The target was a TetR family transcriptional regulator from Actinomycetes.

Target sequence: MDEDGIRARIREAAFEEFTAHGFKGATVRGIAEAAGVSLGMVQRHFPSKDELRRACDTHVLAVLREVRDSVIAVDAAPGGALPGTAQQAVARLAPYLAMALLRDNGSTAEWFDELTELYGTTLTSGGLGITIPADEDAEAVMAVHAAMQMGLTVFVDQVCRRLGGAELDAEMAYRIGRARLFLASEQLVSPEHADRIRESLARHAAEGGTAQ

Starting minibinder: SKKSKKLIEFLKELKSSTKNPKAAKLLKSLIKAVEENDDDENTVEMGNVVFFLMPFILLELRS

In silico complex, binder last:
């Protein structure tokens, strides 16, 4: 196995150890054992646990970008959607992301910004053709949308458990997807009611600006 | 037949309901992927794929 293969094997072992034990609970020695290499070999490739975490984070972001790019390229690419290796990697992302977003000691803001950029690029200039109306606060829409997706990702295991499922499989994806559609379409606030609220807010802003 | 049947029917309904050709193409590709991987070995992989793509799908349906 060449140096690139050894490095990838160590990163993979680290990914699993961080997912299972959290950043603080995982040890470089435990990672070496899981990878089947010496502690010295791990330290040669990754001098610190923080460098191991950064390598895992970089890989996860690359997988997420590949998933997004597969969506964007669906019009241009013959044969289609998602490469088989990315499909396998995606199956393990939710627990890692939950760990990274909740337990990361000071890198949560960087993760939030990277994920907001991922979703925001798709919303505003990505290949999906969606435009946020000019009379909406685009920055707030992107940040809130990203936060909502991250929150669901963080809690998806609990959602599945509450629904009686052991894992995020096709049945759970259906039930969650249907619920997302309901919340997006029928909402707790009907479209007609939301229009009345927005009209009222516009009147109050005009009255406030006038009354100054 | 199995765990993917309802998911496939749901995605097909979303596809048939949209007038946005980008959303229709995305859903066509996703339906094909789920149908080709409709077995117990792949159900978690396909569940995660749909889960992570759903935000983009719903945004496309908005238009």
């Amino acid at each position: 196995m060449d140096e690139d293969g050894i490095r990838a094997r160590i990163r993979e072992a680290a990914f699993e150890e961080f997912t299972a034990h959290g950043f603080k609970g995982a040890t470089v020695r435990g990672i070496a054992e899981a990878a089947g290499v010496s502690l010295g070999m791990v330290q040669r490739h990754f001098p610190s646990k923080d460098e191991l975490r950064r390598a895992c984070d970089t890989h996860v972001l690359a997988v997420l970008r590949e998933v997004r790019d597969s969506v964007i390229a669906v019009d241009a690419a013959p044969g289609g959607a998602l490469p088989g290796t990315a499909q396998q990697a995606v199956a393990r992302l939710a627990p890692y992301l939950a760990m990274a977003l909740l337990r990361d000691n000071g890198s949560t803001a960087e993760w939030f910004d990277e994920l907001t950029e991922l979703y925001g690029t798709t919303l505003t200039s990505g290949g999906l053709g969606i435009t946020i109306p000019a009379d909406e606060d685009a920055e707030a829409v992107m940040a809130v949308h990203a936060a909502m997706q991250m929150g669901l990702t963080v809690f998806v295991d609990q959602v599945c458990r509450r629904l009686g499922g052991a894992e995020l499989d096709a049945e759970m994806a259906y039930r969650i997807g249907r619920a997302r559609l309901f919340l997006a379409s029928e909402q707790l606030v009907s479209p007609e009611h939301a229009d009345r609220i927005r009209e009222s807010l516009a009147r109050h802003a005009a009255e406030g600006g006038t009354a100054q | 037949s199995k765990k993917s049947k309802k998911l496939i029917e749901f995605l097909k309904e979303l596809k048939s309901s949209t007038k946005n050709p980008k959303a229709a193409k995305l859903l066509k590709s996703l339906i094909k992927a789920v149908e080709e991987n409709d077995d117990d070995e792949n159900t978690v992989e396909m569940g995660n794929v749909v889960f992570f793509l759903m935000p983009f799908i719903l945004l496309e349906l908005r238009s």

All structures and outcomes here were computed, not measured.

The first variant combined F10N, L26W and P55Y. The binder's Phe10 had rested on target Tyr174, Gly177, Arg178 and Leu181, its Leu26 on Val71, and its Pro55 on Tyr119, Gln149 and Arg180. Predicted affinity was far lower, and the starting design remained the baseline. The variant could not be placed reliably on the target. Lost aromatic packing or crowding by the new rings could have been responsible.

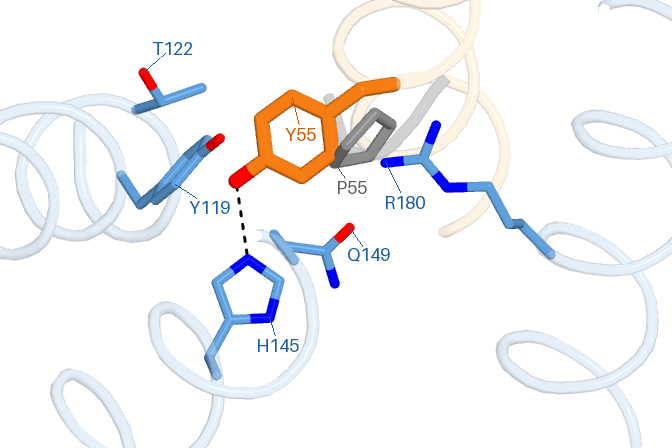
P55Y, with the old side chain gray, the new one orange, and target residues including Tyr119, Gln149 and Arg180 blue. Throughout, dashed lines are the polar contacts of just the one model drawn; the discussion ignores those that don't recur across predictions.

F52R changed a residue in the binder's third helix that sat among target Leu64, Val90, Leu93, Ala94, Leu97 and Thr153. This variant was expected to be a far weaker binder and was dropped. No dependable binding geometry emerged, probably because a charge is costly to bury in such a greasy pocket.

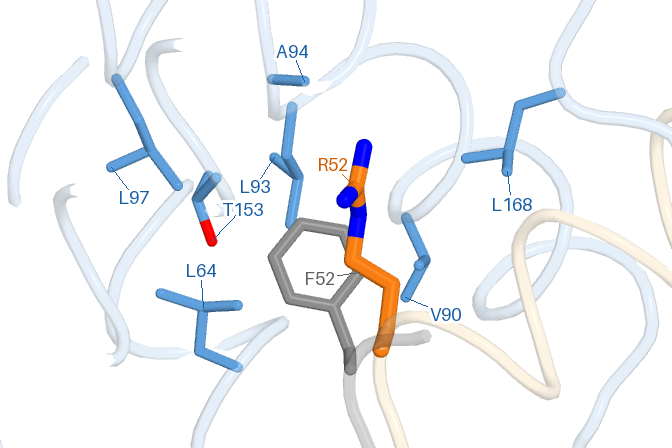
F52R among target residues including Leu64, Val90, Leu93 and Leu97.

V50A shortened a third-helix side chain that lay against target Ala173. Predicted affinity was about the same, and valine stayed. The alanine only grazed Ala173, suggesting that this small contact contributed little.

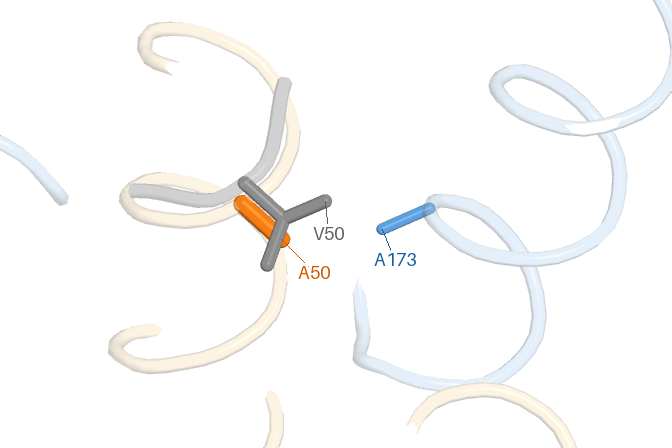
V50A beside target Ala173.

L59A trimmed a leucine near the end of that helix, where it met target Leu123 and Ile130. The variant was expected to bind about as well as the baseline, which was retained. Alanine scarcely reached those residues, so a large side chain seemed dispensable here.

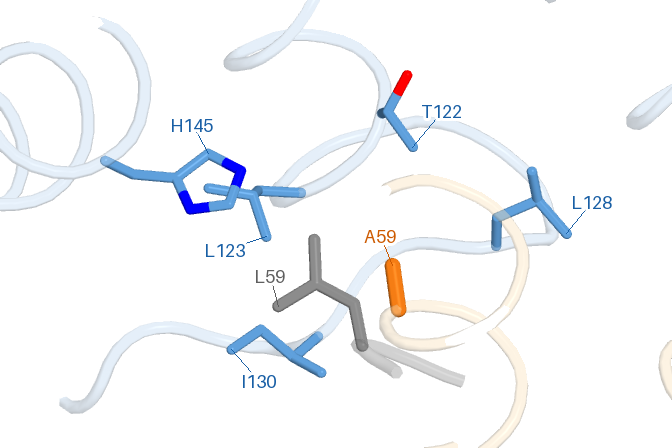
L59A with target Thr122, Leu123, Leu128 and Ile130.

E60F replaced the neighboring glutamate, which leaned on target Leu128. Predicted affinity was higher, and this became the baseline. Phenylalanine kept Leu128 and also reached target Val71, plausibly suiting that nonpolar surface better than a carboxylate. In the second helix, binder Lys22 gained a hydrogen bond to the backbone of target Ile72, while binder Lys25 lost its salt bridge to target Asp75.

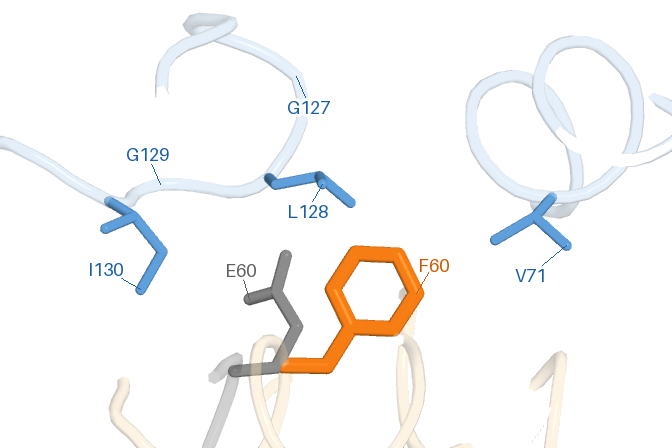
E60F with target Val71, Leu128 and Ile130.

F51N removed a third-helix ring nestled among target Leu152, Thr153, Val156, Leu168 and Ile176, at a position whose backbone hydrogen-bonded to target Arg180. The result was expected to be a weaker binder and was set aside. Of those partners, asparagine kept only Leu168; it was probably too small and polar to fill the hydrophobic pocket.

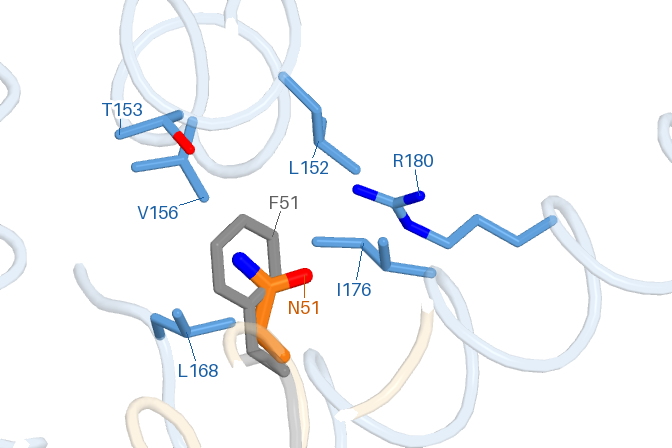
F51N amid target Leu152, Val156, Leu168, Ile176 and Arg180.

The next variant joined F51N with N48K and R62Q, all in the third helix. Besides Phe51 in its pocket, binder Asn48 had touched target Ala91 and Leu168, hydrogen-bonding to the latter's backbone, and binder Arg62 had touched target Ile130. Predicted affinity was lower, so the baseline stood. Lysine preserved the packing without the hydrogen bond, glutamine only brushed Ile130, and Asn51 again held just Leu168. F51N alone might have explained the decline, leaving the other edits' effects unresolved.

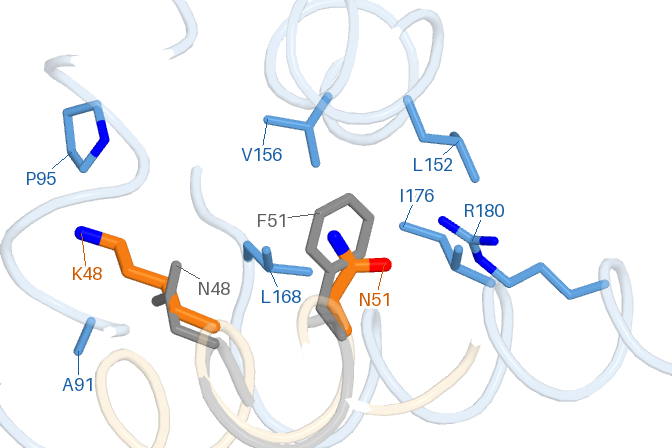
F51N and N48K with target Ala91, Leu152, Leu168 and Ile176.

K3R, F10D and N48E came together. Binder Lys3, in a loop, had formed a salt bridge with target Asp169 and a backbone hydrogen bond with Glu171. Binder Phe10 had covered the target's Tyr174 patch, and Asn48 had met target Ala91 and Leu168. The variant was expected to be a much weaker binder and was discarded. Its placement was too uncertain to read contacts from. Putting a carboxylate where a ring had packed was a plausible cause, though it was not tested alone.

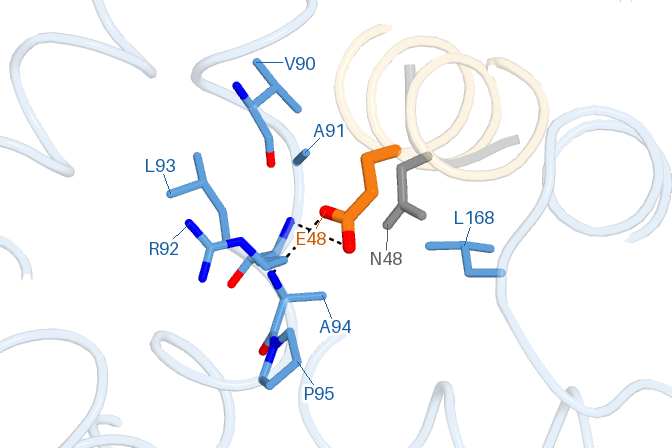
N48E with target Ala91, Ala94, Pro95 and Leu168.

Another variant carried L7T, V44I and F52T. In the binder's first helix, Leu7 had contacted target Ala170, Ala173 and Tyr174; in its third, Val44 had met target Glu167 and Asp169, and Phe52 target Leu64, Val67, Val90 and Leu93. Predicted affinity came out lower, and none was kept. Thr7 retained Tyr174 and hydrogen-bonded to the Ala170 backbone, Ile44 kept the same partners, and Thr52 lost Leu64 and Val67. Reduced hydrophobic packing at either threonine could have accounted for the loss.

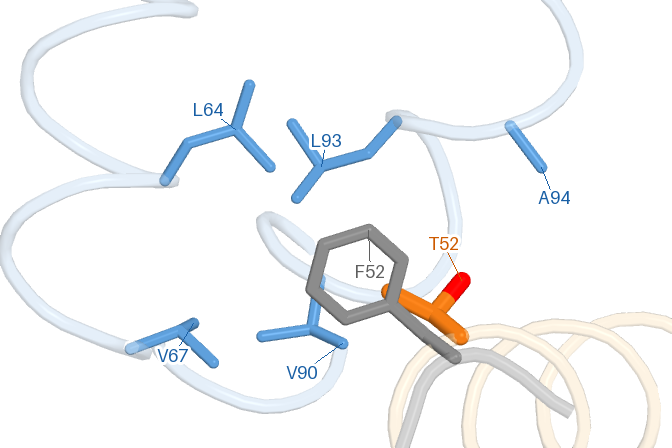
F52T with target Leu64, Val67, Val90 and Leu93.

N48R, L59I and F60L altered the third helix, where Asn48 had engaged target Ala91 and Leu168, Leu59 target Leu123 and Ile130, and Phe60 target Val71 and Leu128. This combination was expected to be a stronger binder, and all three edits entered the baseline. Arg48 hydrogen-bonded to the backbone of Ala91 instead of Leu168 and extended to target Pro95. Ile59 kept its partners, Leu60 gave up Val71, and binder Phe56 gained contact with target Tyr119 and Leu128. Arginine's reach may have helped, but so may the repacking around Phe56, and no single edit could be credited.

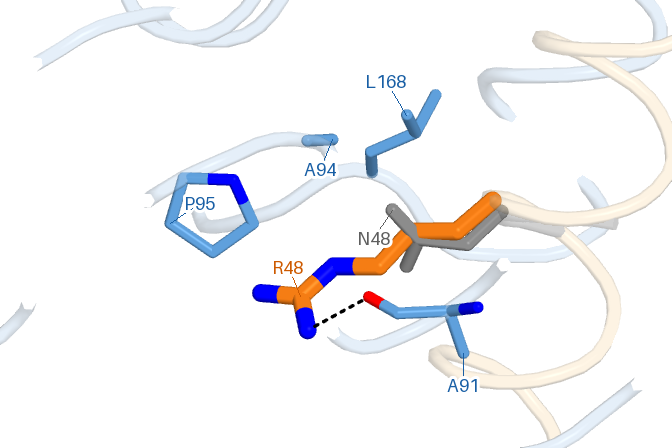
N48R with target Ala91, Ala94, Pro95 and Leu168.

S63Q changed the binder's C-terminal residue, which had no persistent contact with the target. Predicted affinity was essentially unchanged, and serine remained. Glutamine merely skimmed the target loop from Leu128 to Ile130, perhaps because the chain end was too mobile to settle there.

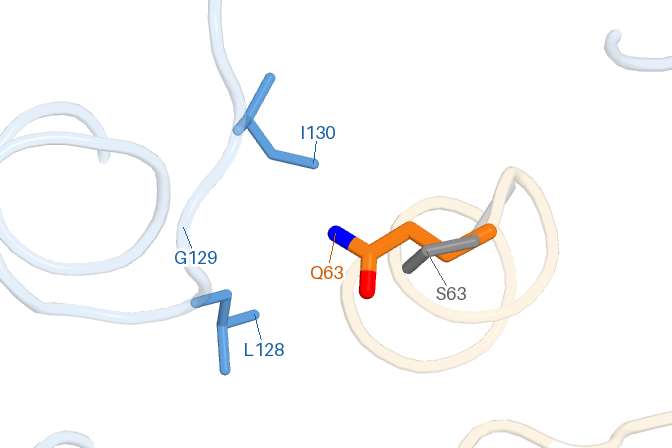
S63Q near target Leu128, Gly129 and Ile130.

F51N was then applied to the baseline carrying Arg48, in which Phe51 still filled the pocket around target Leu152 and Ile176 and also lay against Arg180. Predicted affinity was lower, and phenylalanine was retained. Asparagine once more touched only target Leu168, so the intervening edits had apparently not relieved the need to fill this pocket.

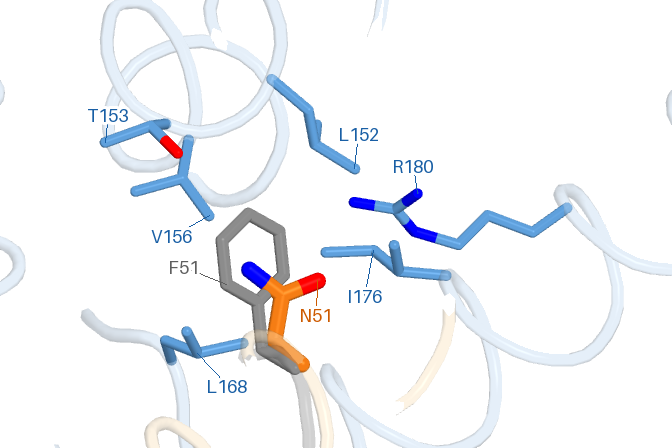
F51N with target Leu152, Thr153, Val156, Leu168 and Ile176.

L53F enlarged a third-helix residue that, in this baseline, touched only target Leu82. The variant was expected to be a stronger binder and became the baseline. The ring kept Leu82 and added target Val67, Val71 and Val90, while binder Ser29 also settled against Leu82. Phenylalanine most likely filled hydrophobic space that leucine had left open.

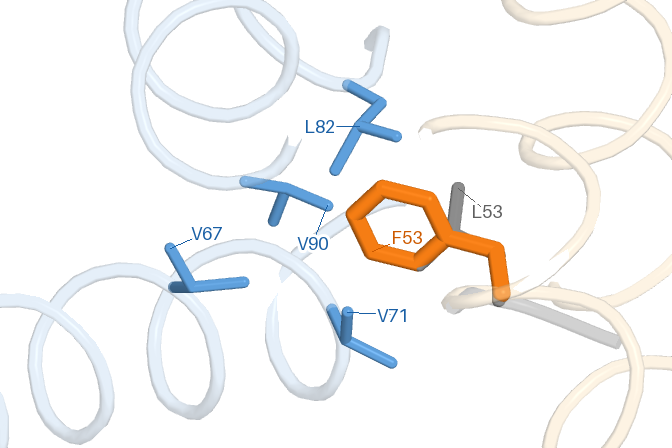
L53F among target Val67, Val71, Leu82 and Val90.

F52K replaced the adjacent ring, then resting on target Leu64, Val67 and Val90. Predicted affinity was far lower, and the edit was dropped. Lysine held only Val90, and binder Lys22 lost a salt bridge to target Asp75 amid other shifts. As with arginine, the likely problem was a charge in a nonpolar pocket.

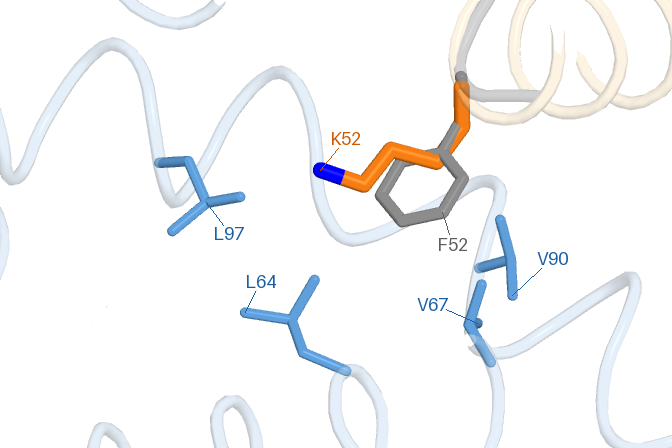
F52K with target Leu64, Val67, Val90 and Leu97.

F10T, V49L and P55S were made together. Binder Phe10 had spanned target Tyr174, Gly177, Arg178 and Leu181, Val49 had touched target Gln87, and Pro55 target Gln149 and Arg180. A far weaker binder was predicted, and the baseline held. Thr10 retained only Tyr174, although Leu49 added target Val90 and Ser55 hydrogen-bonded to Gln149 and Arg180. Those gains may not have offset the lost ring, but removing the proline could also have mattered.

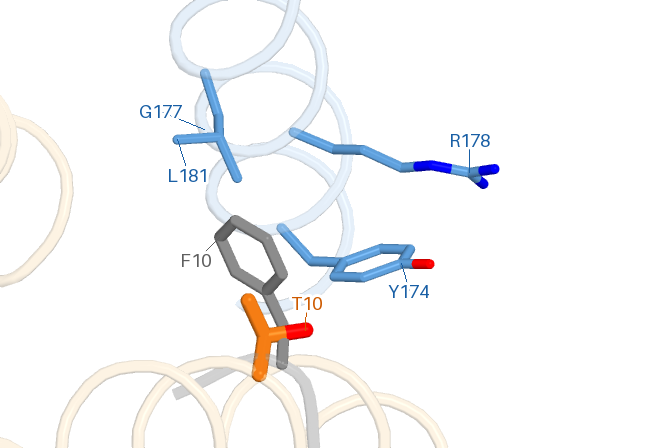
F10T with target Tyr174, Gly177, Arg178 and Leu181.

The best design overall carried N48R, L53F, L59I and E60L, the last by way of phenylalanine. Its predicted affinity was far higher than the starting design's, and its interface was modelled with confidence.

Final sequence: SKKSKKLIEFLKELKSSTKNPKAAKLLKSLIKAVEENDDDENTVEMGRVVFFFMPFILILLRS

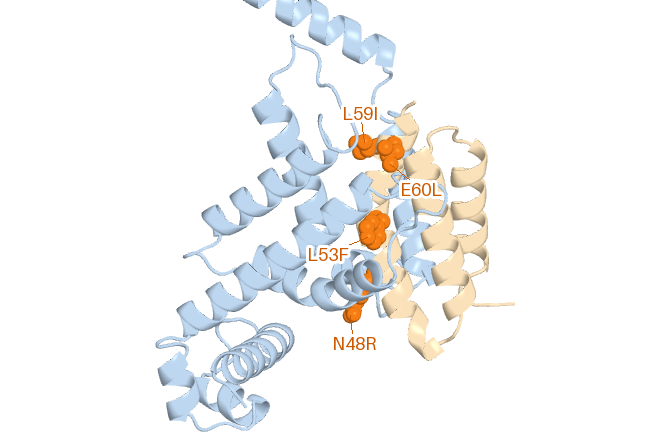
The final complex, with the target pale blue, the binder pale orange, and side chains that differ from the start as orange spheres.

Against this target, the predictions favored a third helix presenting large hydrophobic side chains: Phe51 toward target Leu152, Val156 and Ile176, Phe52 toward target Leu64, Val67 and Val90, and Phe53 toward target Val71 and Leu82. Single edits supported each of these. The predictions also favored keeping binder Phe10 against the target's Tyr174 helix and Pro55 against target Arg180, and placing a long arginine at position 48, though that evidence came only from combined edits. A nonpolar residue appeared preferable to glutamate at binder position 60, while positions 50, 59 and 63 tolerated the changes tried. The things to avoid were positive charge at 52, a small polar residue at 51, and probably small polar or acidic residues at 10.